Student: The target is the general stress protein FMN-binding split barrel domain-containing protein from Bacillota.

Target sequence: MISKAEAIMREAETAVIALIDEDGFPRASTISSLKTEGISHAWFATGLKSGKAQCIRLNNKAGLCYCDGSNNVTLMGTVEILTEPEIKKEMWVDWFINHFPGGAADPEYCILKFSTEKMVLWIDSGYEELSLK

Starting minibinder: VPPSPGSFADEQREQFNRKIARMERVFKKNGFTNDALIRFWFGEDLPGEDAAALVARILAALAAD

Predicted starting complex, target first:
Amino acid sequence: MISKAEAIMREAETAVIALIDEDGFPRASTISSLKTEGISHAWFATGLKSGKAQCIRLNNKAGLCYCDGSNNVTLMGTVEILTEPEIKKEMWVDWFINHFPGGAADPEYCILKFSTEKMVLWIDSGYEELSLK
Amino acid sequence: VPPSPGSFADEQREQFNRKIARMERVFKKNGFTNDALIRFWFGEDLPGEDAAALVARILAALAAD
């Protein structure tokens, strides 16, 4: 079950991220996948002025949902905003120049690192809850 | 060149490039602009007052490919 969940995450172009907004509401929206590391971490890129970054600064608790039509991978965890020049350079892909004209050093460019604490899996009619902490 | 810890491995960069190429193809086929793709990818405001409707059309087109 876990290896199929990892494959679903690895193949996904988008996920849904749930963040806590300034009024305490869950804010669920699409987020485009940059990189995954099994079920433990998911990586994204965004702007520092984005609504997502603003929510994370207020409360770093988050959820992720990956769906492939029949299966559902739900992750609960935390998100870290990373602005270290070395990390931004390492995670930079050339396509990002279309949005961040300053390149990997663009002051608006940042990396989001989601770290999984718990998951709920609905895969092939199976159901599993798992805590990683 | 072997990846460093915390870096993009060649396989993961190739996977990213594959995903972007598919999205570019779908956007071109359905008449969406490249600016819309960039804004969609980063989850930013799309042009026009019907941004939610545009996002829905984009997601439907991506699912149908």

Tutor: Every structure here, and every gain, loss or tie, is computed rather than measured.

Student: Round 1 is F42I. In the binder's helix 2, F42 nestles against target A45, W95, F96, H99 and F100. What's your call: keep, cut or indifferent?

Tutor: Cut; predicted binding worsens, and the starting design remains the template, our best so far. The variant has no reliable placement on the target. Isoleucine probably cannot fill this aromatic pocket as a flat ring does.

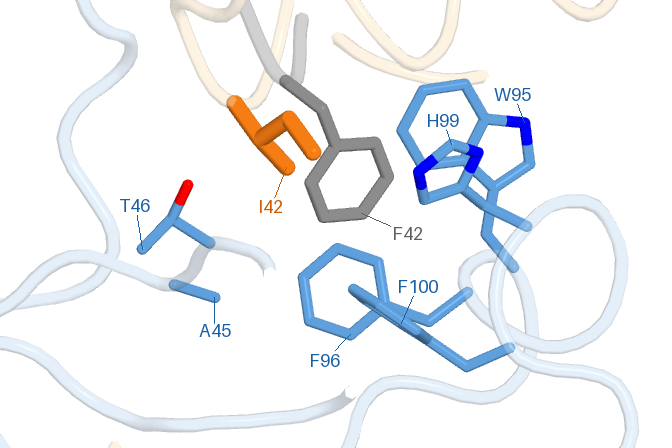
F42I is shown with the old side chain gray, the new one orange, and target residues including W95, F96, H99 and F100 blue. These views use one predicted model apiece and draw its polar contacts as dashes; the description keeps to bonds found in a majority of the models.

Student: Binder R22, in helix 1, forms a salt bridge with target E13, and L37, in helix 2, touches target W95. Could R22A+L37P cost the binder some grip?

Tutor: Yes, the predicted grip loosens greatly, and no trustworthy binding geometry emerges. Alanine cannot form the bridge, and proline may distort helix 2. Either could be responsible.

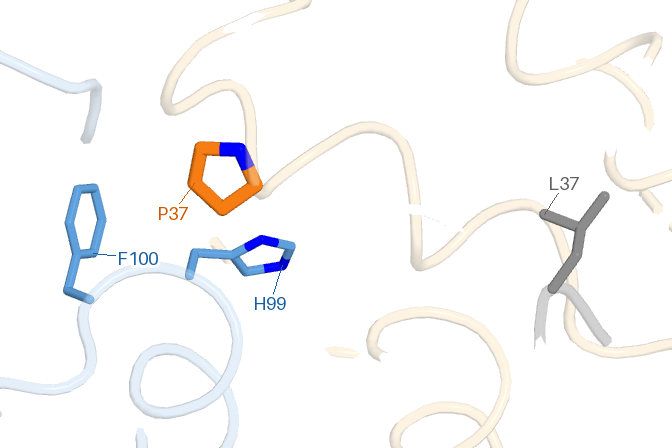
L37P appears near target H99 and F100, with the old binder overlaid on the new pose.

Student: In helix 2, W41 contacts target S32, W95 and F96, and its backbone hydrogen-bonds to S32. How should W41V compare with the template?

Tutor: Binding is predicted to improve, so this becomes the template. V41 still touches S32 and W95 and adds a backbone-to-backbone hydrogen bond with S32. Binder F42 gains a backbone hydrogen bond to target T46, and binder F16 reaches target S33. The smaller side chain seems to let the helix settle closer.

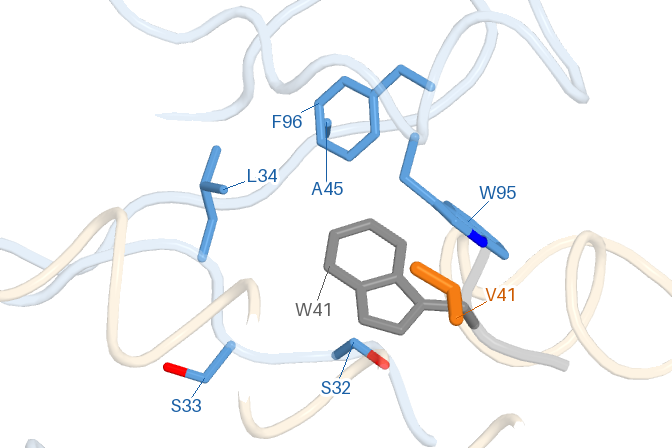
W41V is shown among target S32, S33, W95 and F96.

Student: M23, in helix 1, rests against target E13. Is M23Y harmful or helpful to the complex?

Tutor: Harmful, by prediction. Tyrosine adds hydrogen bonds to E13, but binder Q15 loses its bonds to target R10 and E11, and binder F16 leaves target S33. Accommodating the ring may displace the rest of helix 1.

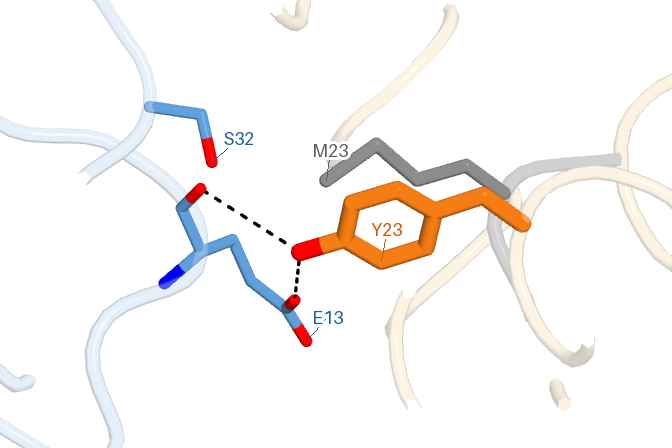
M23Y is shown beside target E13 and S32.

Student: N17, in helix 1, only grazes target V93, while V55, in helix 3, has no lasting contact. Would you keep or cut N17E+V55E?

Tutor: Keep; modelled binding improves, and both substitutions enter the template. E17 now lies against V93, and E55 hydrogen-bonds to target T30. Glutamate's reach may help at either site, but their contributions cannot be separated.

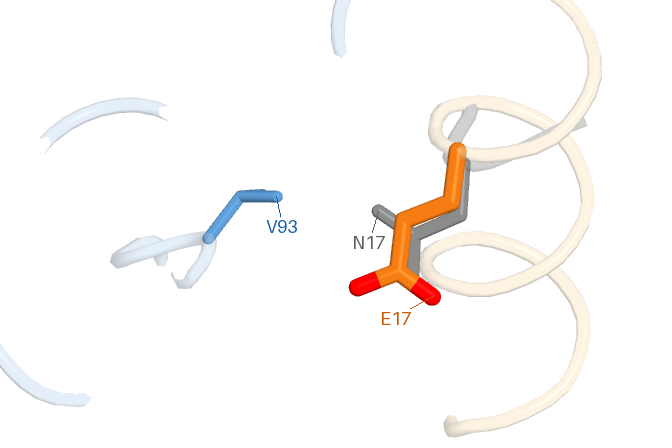
N17E is shown next to target V93.

Student: With binder E17 now against target V93, could E17F weaken the hold?

Tutor: Yes, the computed hold is far weaker. F17 merely brushes target E90, although binder F40 picks up target T14. The rigid ring probably fits poorly where flexible glutamate lies, even with a hydrophobic valine nearby.

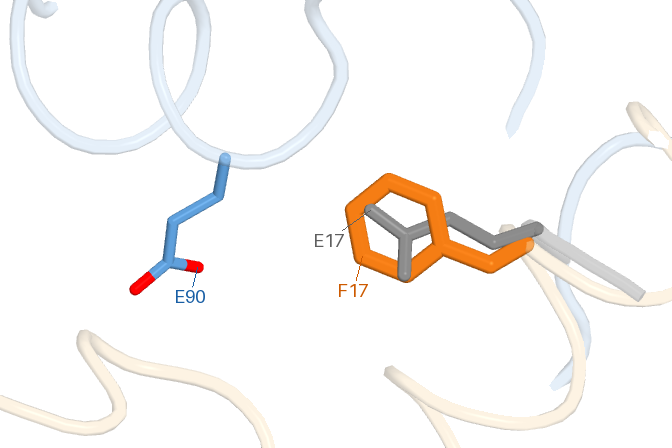
E17F appears near target E90, with the old binder superimposed on the new pose.

Student: Binder R13, in helix 1, hydrogen-bonds to the target backbone at E90 and W92. The backbone of loop residue G43 bonds to target K52. What is expected of R13E+G43Q against the template?

Tutor: Binding is expected to be severely impaired. The binder shifts, and its new E13 pairs with target K35 while sitting near the like charge of target E90. Q43 hydrogen-bonds to target T30. Glutamate cannot replace arginine as a donor to backbone carbonyls, and losing glycine may strain the loop, so both are suspects.

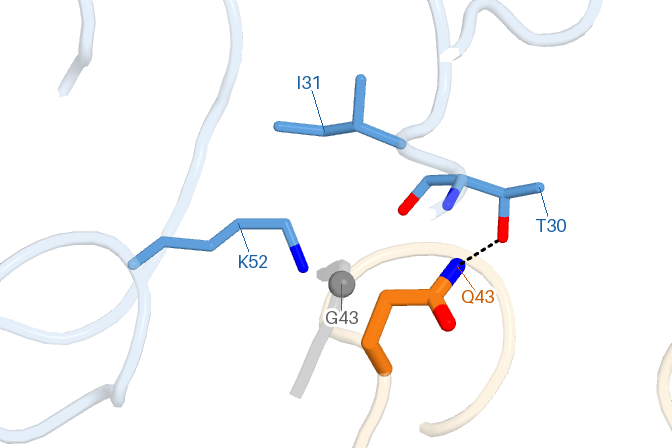
G43Q is shown with target T30, I31 and K52.

Student: In helix 1, Q12 leans on target K35, and Q15 hydrogen-bonds to the backbone of target R10. Does Q12E+Q15R help or harm?

Tutor: Neither; the prediction is roughly neutral, and the template stands. E12 forms a salt bridge with K35, and R15 forms one with target E11 but also approaches the positive R10. That repulsion, or the cost of shedding water, may offset the new pairings.

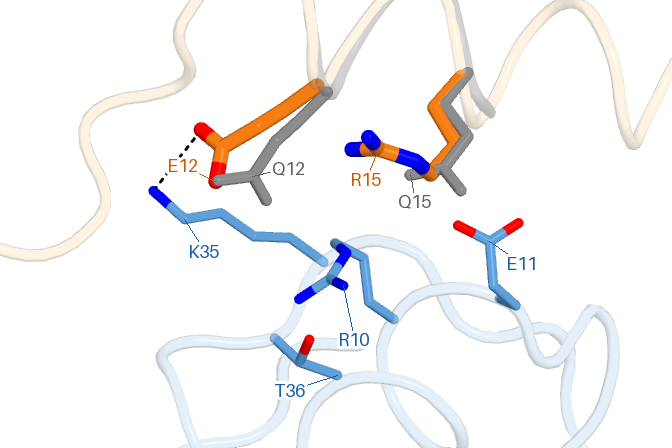
Q12E+Q15R is shown with target R10, E11, K35 and T36.

Student: Binder R22 pairs with target E13, and I38, in helix 2, contacts target W95, N98 and H99. Your call on R22P+I38V?

Tutor: Cut; predicted binding worsens sharply. V38 retains the same partners, whereas P22 has no stable contact. Proline within helix 1 is the likelier culprit, removing a salt bridge and a helical hydrogen bond, though it is not tested alone.

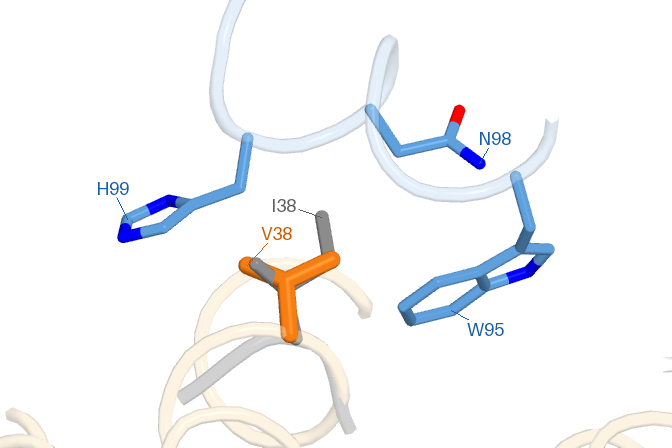
I38V is shown against target W95, N98 and H99.

Student: Binder Q15 bonds to target R10. Loop residue E44 hydrogen-bonds to the target's H99 and G47 backbone, and touches its S50. Could Q15Y+E44T loosen the grip?

Tutor: Yes, drastically in the prediction. The binder cannot be placed with confidence, so new contacts offer no explanation. Threonine may be too short for glutamate's bonds, or tyrosine too bulky beside R10.

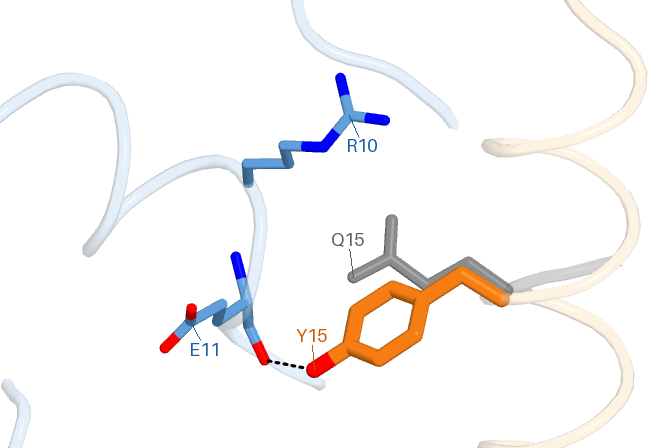
Q15Y is shown near target R10 and E11.

Student: F16, in helix 1, sits among target S33, L34, V93 and F96, and binder E55 bonds to target T30. What is the outlook for F16M+E55N?

Tutor: Predicted binding falls below the template's. N55 keeps the T30 bond, but M16 holds only L34 and V93, and binder K19 loses its bond to target R10. Thinner packing without the ring is a plausible cause, though the lost charge at 55 could also matter.

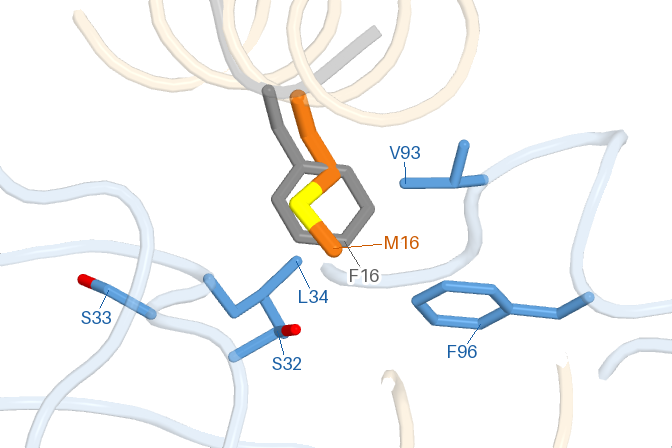
F16M is shown among target S33, L34, V93 and F96.

Student: Q15N shortens the binder side chain that bonds to target R10's backbone. Harmful or helpful?

Tutor: Neither; computed binding is about the same, and the template keeps Q15. N15 hardly reaches R10, which suggests that glutamine's bond contributes little.

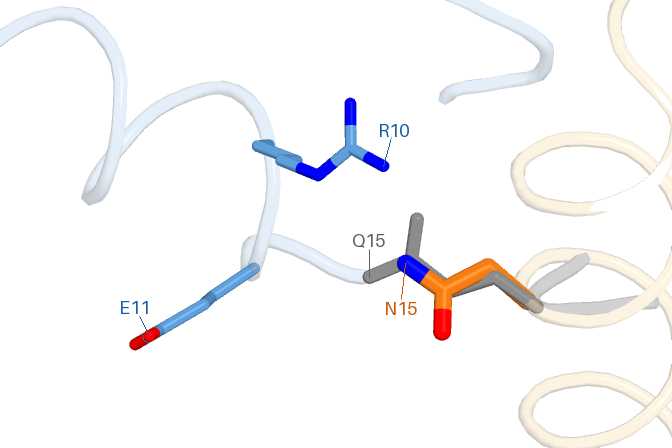
Q15N is shown beside target R10 and E11.

Student: One helical turn from Q15 and its bond to R10, binder K19 hydrogen-bonds to the target backbone at R10 and A12, and touches A12 and E13. Is Q15R+K19S a keep, a cut or a tie?

Tutor: A keep; predicted binding improves, and the template takes both. R15 bonds to the target backbone at R10, A12 and S33, while S19 hydrogen-bonds to target E13. Since Q15R brings no gain alongside Q12E with K19 present, serine may be freeing the site for arginine. K19S could also help by itself.

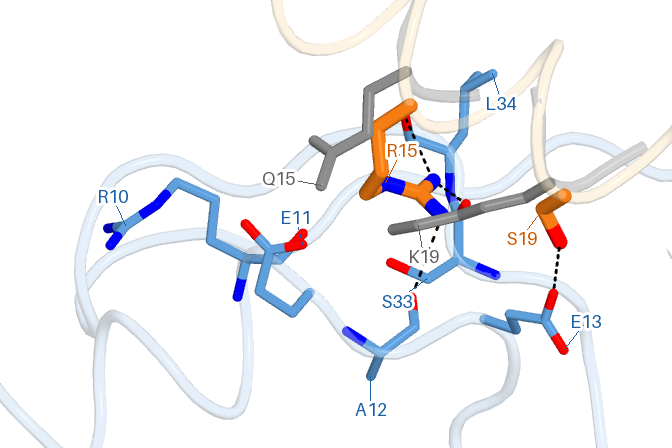
Q15R+K19S is shown with target R10, A12, E13 and S33.

Student: F8, early in helix 1, touches target K35, and binder I38 meets target W95, N98 and H99. Might F8Q+I38T cost some grip?

Tutor: No, the modelled grip stays much as before, and neither is carried forward. Q8 just skims target R10, while T38 keeps isoleucine's partners and hydrogen-bonds to H99. This partly polar patch appears to accept a small, branched polar residue.

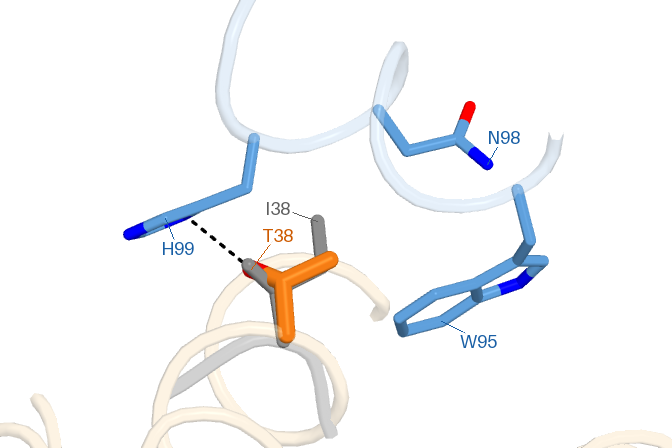
I38T is shown against target W95, N98 and H99.

Student: With binder F8 on target K35 and binder L37 on target W95, where should F8Y+L37W rank?

Tutor: Below the template in predicted binding. Y8 makes no persistent contact. W37 still touches W95, but binder E24 loses its hydrogen bond to W95, and binder I38 parts from target N98. The large indole may crowd its neighbours, though this pair cannot establish that.

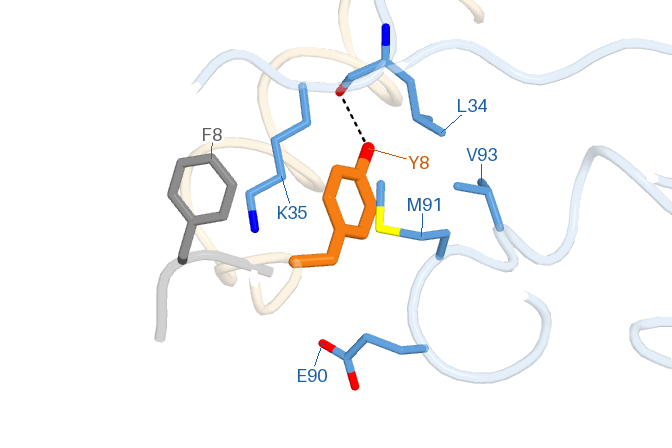
F8Y appears near target L34, K35 and V93, with the old binder overlaid on the new pose.

Student: F8N alone removes the ring that touches target K35. Does it harm or help?

Tutor: Neither; it is predicted to be roughly neutral, so F8 stays. N8 has no steady partner, and binder R15 loses its contact with target E11. The ring seems dispensable, which points tentatively to L37W in the previous round.

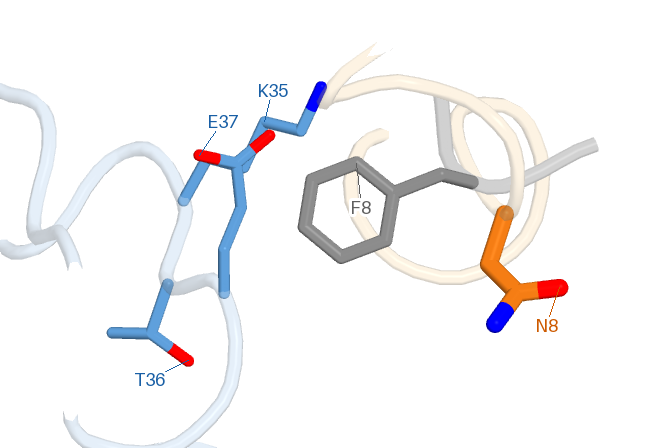
F8N is shown near target K35, T36 and E37.

Student: Which design comes out best overall?

Tutor: The one carrying Q15R+N17E+K19S+W41V+V55E. It ranks far above the start in predicted binding, and its interface is modelled with confidence.

Final sequence: VPPSPGSFADEQRERFERSIARMERVFKKNGFTNDALIRFVFGEDLPGEDAAALEARILAALAAD

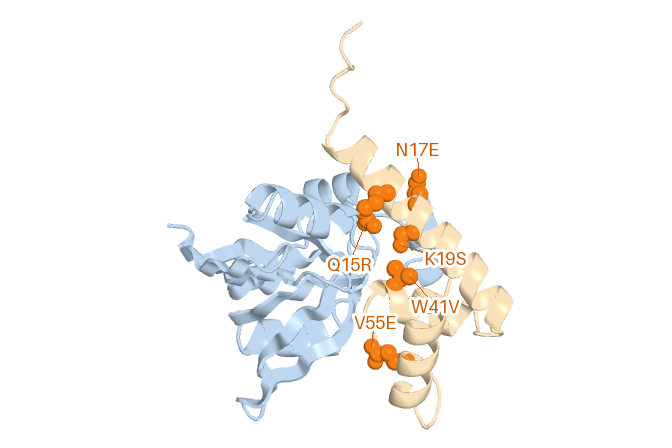
The final complex shows the target in pale blue and the binder in pale orange, with side chains that differ from the start as orange spheres.

Student: So what does this target want from a binder?

Tutor: The predictions favor a hydrophobic centre, with binder F42 in the pocket lined by target W95, F96, H99 and F100, and binder F16 against target L34, V93 and F96. Around target W95, they favor modest aliphatic side chains at binder positions 20, 37 and 41, with valine preferred to tryptophan at 41. A branched residue suits position 38, and position 8 looks tolerant.

At the rim, they favor polar side chains that reach the target's backbone: binder R13, E44, and R15 paired with a small S19. The best design also keeps flexible G43, has R22 pairing with target E13, and places glutamates at 17 and 55 against target V93 and T30.

They argue against aromatic rings at binder positions 17 and 23, and against trading F42 for isoleucine. Less certainly, because these substitutions come in pairs, they disfavor helical prolines, an acid at 13, methionine at 16, tryptophan at 37, and Q15Y with E44T. A new hydrogen bond or salt bridge need not raise predicted affinity, so weigh it against what the rest of the interface gives up.